A minibinder for Pneumocystis CGI121, one side chain at a time

A tyrosine projects from a helix of CGI121, a subunit of the EKC/KEOPS complex from Pneumocystis, offering a binder both an aromatic ring and a hydroxyl group. Here it faces a minibinder of 70 residues. Every structure and every effect on binding described below is a computer prediction, not a measurement.

Target sequence: MHTFKLPNYPSEQVHIALYINIKNLQYIKNLVVSGNLGFQCAFIDASTIISFYQILAAVHNSIRNCKENELRTKNIYSEIIYSLSSTLSIIDAFEKFGITNKTENLIVIKIGGKKEQVENDLKKIINGTEIEPNDSNIEKIRDMIKIYKVKNIY

Starting binder sequence: MKEEELFFELMHRLSPKSAVALINIFVEVGGKMNKEKLLEVFKKALKKFEKEGKKNDAEIVKSFIKKLKE

The tyrosine is Tyr53, and the target's helical surface continues through Leu56, Ala57, His60 and Arg64. The binder meets this surface and the neighboring loops with Glu4, Phe7, Phe8, Met11 and His12 from its first helix, and with residues including Ile23, Phe26 and Val27 from its second. Each round makes one change to the template, the best design so far, which is initially the starting binder.

Round 1 changes Phe8 to Arg in the binder's first helix, and the variant is predicted to bind far worse. The phenylalanine ring lies against the target's Tyr53, Leu56 and Ala57, whereas the arginine variant cannot be placed reliably on the target. A likely reason is that this largely nonpolar patch offers a charged group little in exchange for the water it must shed.

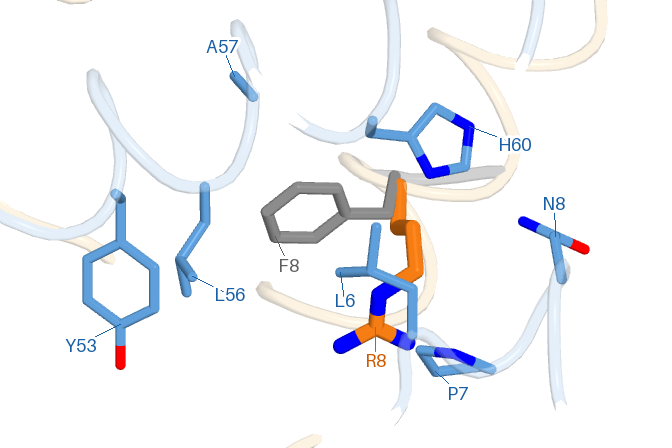
Phe8 to Arg, laid onto the template's pose near the target's Tyr53, Leu56 and Ala57, with the old side chain in gray, the new one in orange and target residues in blue. The close-ups each come from a single predicted structure, whose polar contacts are dashed; the text follows the consensus of the predictions, so the two can differ.

Round 2 changes Glu28 to Gln in the second helix. The variant scores far below the template. Neither side chain keeps a steady contact with the target, but with the neutral amide the binder shifts, and its Asn24 no longer rests on the target's Ser86. The contacts do not reveal why removing this charge should move the binder.

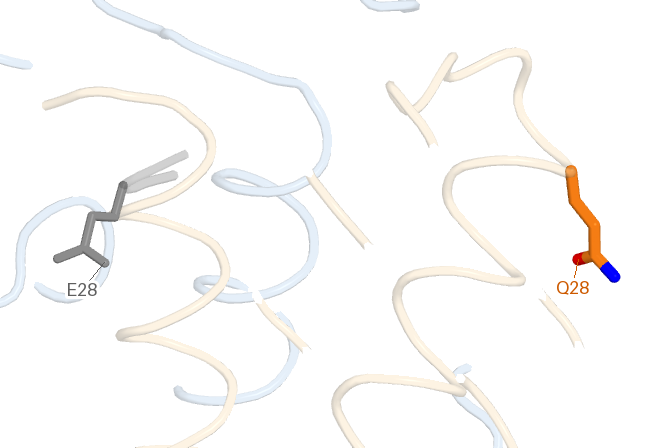
Glu28 to Gln, with the old binder laid onto the new pose and no target residue near enough to draw.

In round 3, Glu9 to Val in the first helix is predicted to be severely damaging. The glutamate only grazes the target's Asn8, yet with valine no dependable binding arrangement emerges. So small a contact hardly explains the loss, although valine's modest tendency to form helices may matter at this position.

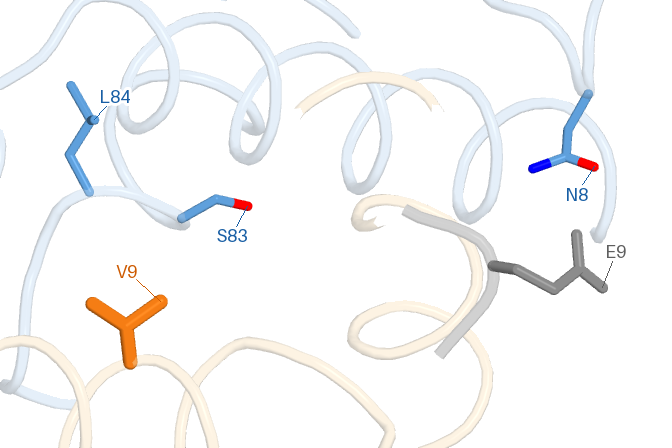
Glu9 to Val, laid onto the template's pose near the target's Asn8, Ser83 and Leu84.

Round 4 changes Leu14 to Tyr, in the loop between the first two helices, and the variant comes out far behind in the prediction. Leu14 has a backbone hydrogen bond with the target's Arg64; with tyrosine, the binder's position becomes uncertain. Such a bond does not require leucine, so the trouble may lie in accommodating a larger, more rigid side chain.

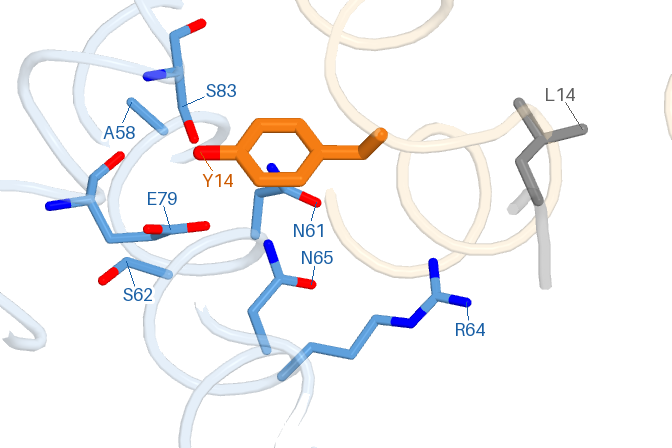
Leu14 to Tyr, laid onto the template's pose near the target's Asn61, Arg64 and Asn65.

Round 5 changes His12 to Met in the first helix. Predicted binding is much worse. The histidine nestles against the target's Asn8, Tyr9 and His60 and forms a hydrogen bond with Tyr9, while the methionine variant has no well-defined placement. A flexible thioether probably replaces neither the compact shape nor the polar nitrogens of the imidazole ring.

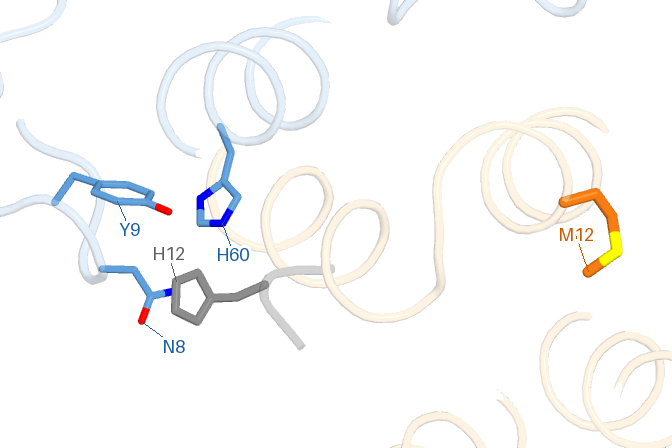
His12 to Met, laid onto the template's pose beside the target's Asn8, Tyr9 and His60.

In round 6, His12 to Tyr scores far below the template. Again the histidine's contacts with the target's Asn8, Tyr9 and His60 give way to a complex too uncertain to interpret. Tyrosine is aromatic and can form hydrogen bonds, so those properties alone appear insufficient. Its greater length may put the polar group out of position.

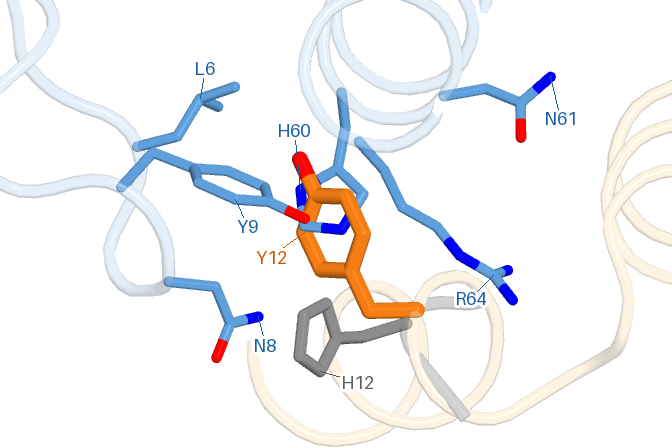
His12 to Tyr, laid onto the template's pose among the target's Asn8, Tyr9, His60 and Arg64.

Round 7 changes Glu28 to Asp, which is predicted to be advantageous. Where glutamate has no lasting partner, aspartate just reaches the target's Lys151. Attraction between opposite charges may help, and would fit the poor showing of neutral glutamine, but the contact is too slight to explain with confidence why the shorter acid is preferred. Asp28 becomes part of the template.

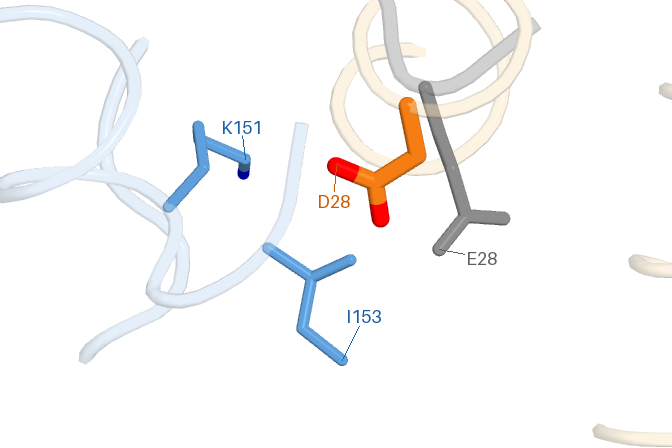
Glu28 to Asp, with the target's Lys151 and Ile153.

Round 8 changes Ile23 to Lys in the second helix, and the variant comes out ahead in the prediction. Isoleucine rests on the target's Ala57. Lysine keeps that contact and adds hydrogen bonds to the backbone of the target's Ser83 and Ser85. Its hydrocarbon stem can do the work of a nonpolar residue, while its ammonium tip suits backbone carbonyl oxygens. These bonds apparently outweigh the loss of a backbone hydrogen bond between binder His12 and target Arg64, and of packing between binder Val27 and target Ile50. The template now carries Lys23 and Asp28.

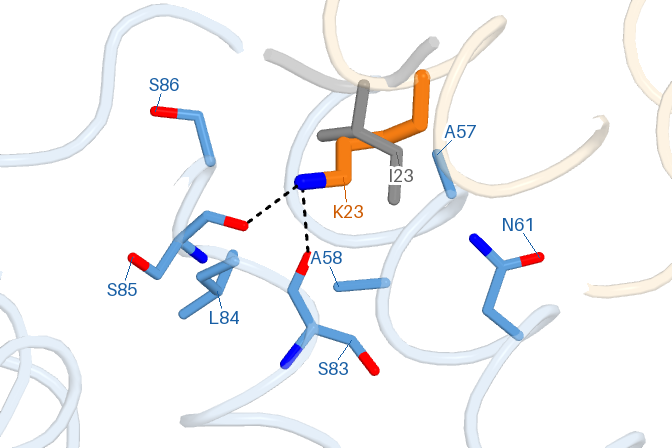
Ile23 to Lys, with the target's Ala57, Ser83, Leu84 and Ser85.

In round 9, Val20 to Gln in the second helix scores about level with the template. In the current template the valine only brushes the target's Asn61. Glutamine forms hydrogen bonds with Asn61 and the backbone of the target's Ser83 and Ser85, and lies against Ser83. Binder Lys23 also gains a bond to the backbone of target Leu84, while binder Met11 loses contact with target His60. That loss, with the cost of ordering and dehydrating a polar side chain, may cancel the gains. Val20 stays.

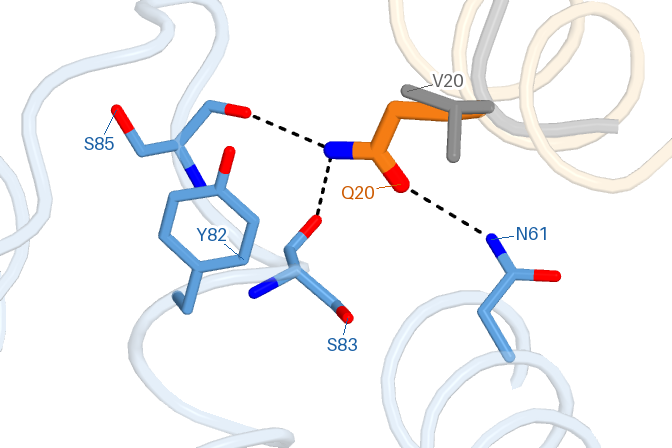
Val20 to Gln, with the target's Asn61, Ser83 and Ser85.

Round 10 changes Phe8 to Leu, and the variant is predicted to bind far worse. In this template the ring spans the target's Leu6, Pro7, Tyr53, Leu56, Ala57 and His60, of which leucine reaches only Leu6, Pro7 and Leu56. Elsewhere, binder Glu4 leaves Tyr53 for the target's His2 and Leu56, binder Phe7 gains contact with Tyr53, and binder Leu14 loses its backbone bond with target Arg64. Nonpolar character alone seems inadequate when the side chain cannot cover the patch.

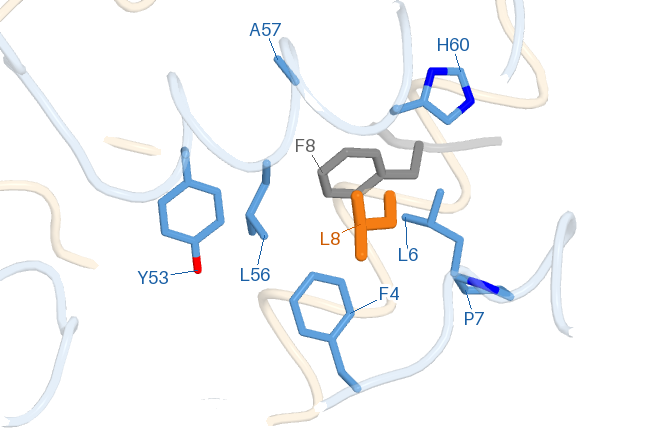
Phe8 to Leu, with the target's Leu6, Pro7, Tyr53, Leu56, Ala57 and His60.

Round 11 changes Glu4 to Ala in the first helix. This is predicted to be tolerated, with no clear gain or loss. Glutamate both lies against the target's Tyr53 and forms a hydrogen bond with it. Alanine keeps only the packing, and the binder's Met1 joins it on the tyrosine. The hydrogen bond thus appears dispensable, but the template is unchanged.

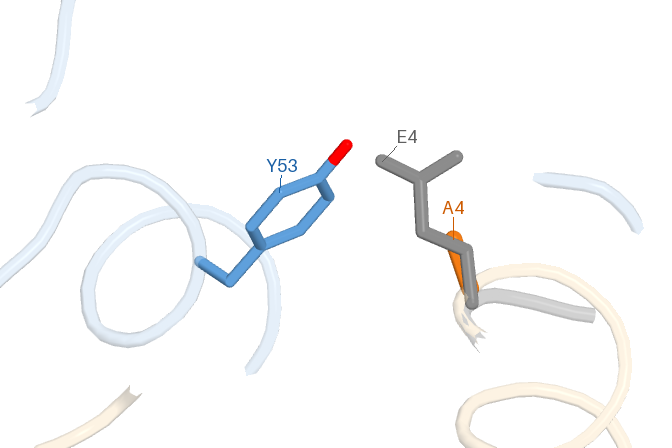
Glu4 to Ala, beside the target's Tyr53.

In round 12, Ser15 to Gln, in the loop after the first helix, leaves predicted binding about where it was. Both residues merely skim the target's Arg64. The longer side chain finds no new partner, which probably explains the indifference, and the template keeps its serine.

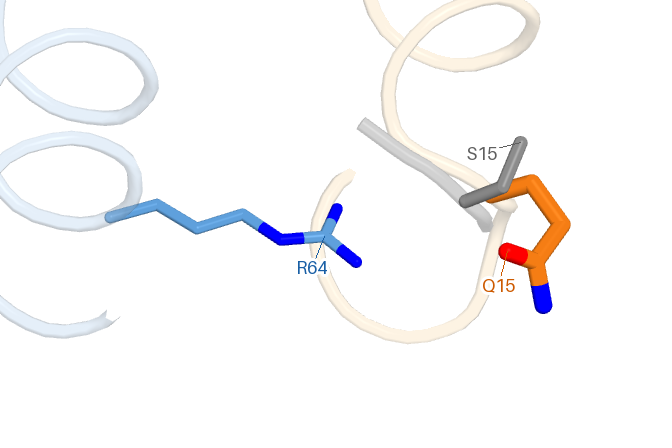
Ser15 to Gln, beside the target's Arg64.

Round 13 changes His12 to Lys, and the variant falls far behind in the prediction. The histidine in this template sits against the target's Asn8 and His60, whereas lysine retains only Asn8. Together with methionine and tyrosine, this result suggests that the space between those target residues favors a small, flat, polar ring.

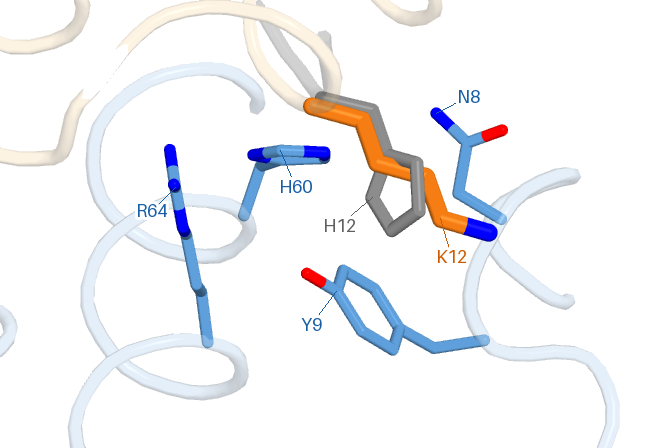
His12 to Lys, with the target's Asn8, Tyr9, His60 and Arg64.

In round 14, Gly31 to Ala, in the loop after the second helix, is predicted to be highly damaging. The backbone hydrogen bond with the target's Ser51 survives, and alanine adds a contact with the target's Gln54. Binder Phe26 gains packing on target Ala57, and binder Asp28 a hydrogen bond to target Ser86. However, the binder's Met11 and Val27 lose their hold on Ala57 and Gln54, respectively. The added methyl group may disturb a close fit, or the loop may need a backbone shape that glycine adopts more easily.

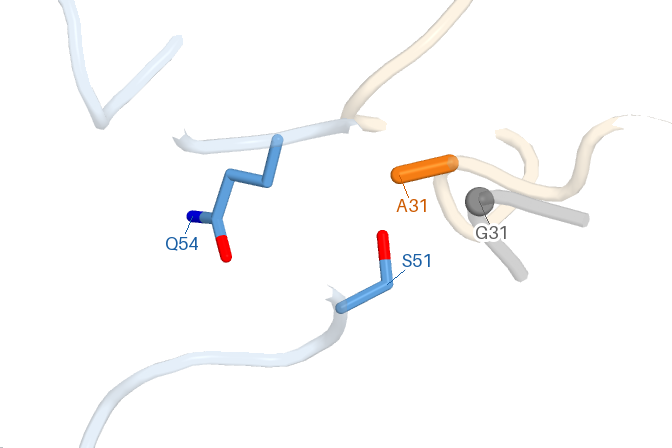
Gly31 to Ala, with the target's Ser51 and Gln54.

Round 15 changes Glu4 to Val, and the variant is predicted to bind better. Like alanine, valine gives up the hydrogen bond to the target's Tyr53 while remaining against that residue. Since alanine only breaks even, the gain plausibly comes from the larger nonpolar surface that valine offers the ring. Val4 joins Lys23 and Asp28 in the template.

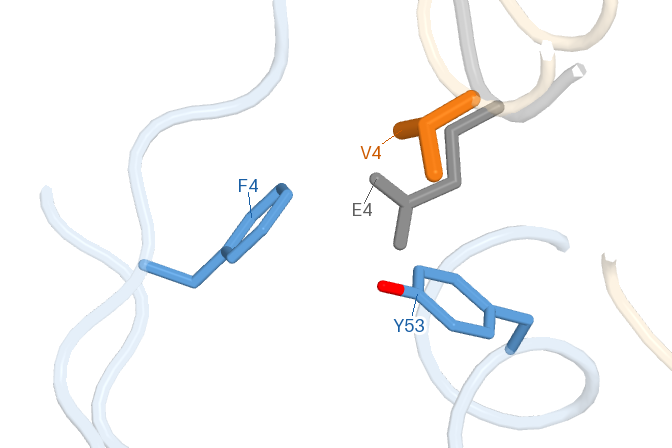
Glu4 to Val, with the target's Phe4 and Tyr53.

In round 16, Phe8 to Ile scores far below the template. Phenylalanine here touches the target's Leu6, Pro7, Leu56, Ala57 and His60, while the isoleucine variant yields no trustworthy model of the complex. As with leucine, a branched aliphatic side chain seems a poor substitute for the broad aromatic ring.

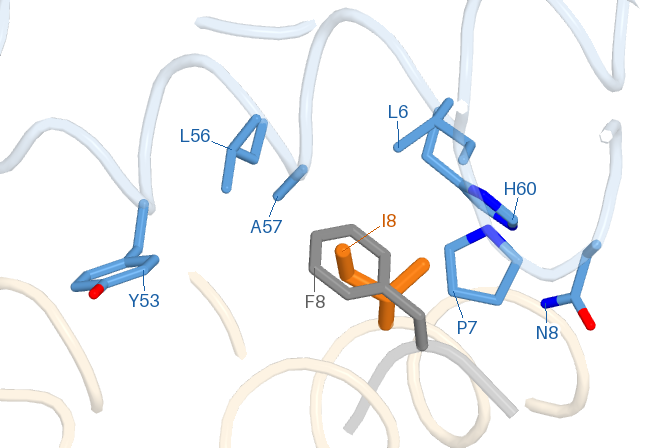
Phe8 to Ile, laid onto the template's pose near the target's Leu6, Pro7, Leu56, Ala57 and His60.

Round 17 changes Val20 to Ala, and the prediction is essentially a tie. Either residue makes only glancing contact with the target's Asn61. Since both a smaller side chain and a longer polar one are tolerated, this position probably contributes little to the modelled binding. The template retains valine.

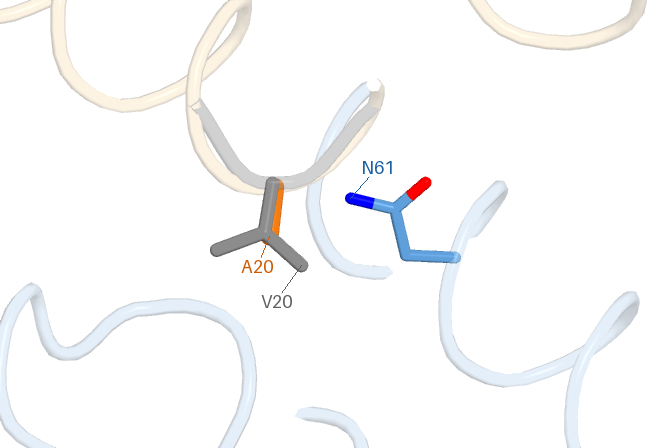
Val20 to Ala, beside the target's Asn61.

The best design of the series is the template from round 15, which combines Glu4 to Val, Ile23 to Lys and Glu28 to Asp. It is predicted to bind far better than the starting binder, and its interface is modelled with confidence.

Final binder sequence: MKEVELFFELMHRLSPKSAVALKNIFVDVGGKMNKEKLLEVFKKALKKFEKEGKKNDAEIVKSFIKKLKE

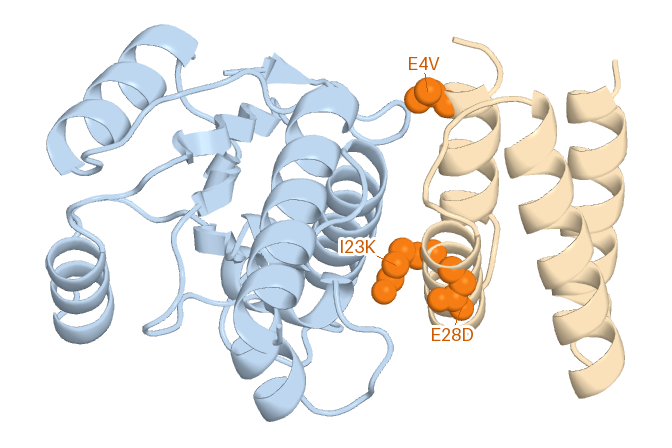
The whole final complex, with the target in pale blue, the binder in pale orange and the changed side chains Val4, Lys23 and Asp28 as orange spheres.

Against this target, the predictions favor a nonpolar center with carefully placed polar groups around it. Binder position 8 calls for phenylalanine, covering the target's Leu6, Pro7, Leu56, Ala57 and His60, and position 12 for histidine, against the target's Asn8 and His60. Valine is preferred at position 4, where it shares the target's Tyr53 with binder Phe26 and Met33. Lysine is preferred at position 23, crossing the target's Ala57 to reach its backbone from Ser83 to Ser85. The binder's Phe7, Met11 and Val27 add packing, and its Lys32 forms a salt bridge with target Glu139, although no round tests these residues.

The predictions also favor keeping the binder's Glu9, Leu14 and Gly31, each tested against only one alternative, and using aspartate at position 28, while positions 15 and 20 allow some freedom. They argue against arginine or branched aliphatic residues at position 8, longer side chains at 12, neutral glutamine at 28 and even an added methyl group at 31. Extra hydrogen bonds are not sufficient reason to accept a change, since their predicted benefit can be offset by packing lost elsewhere.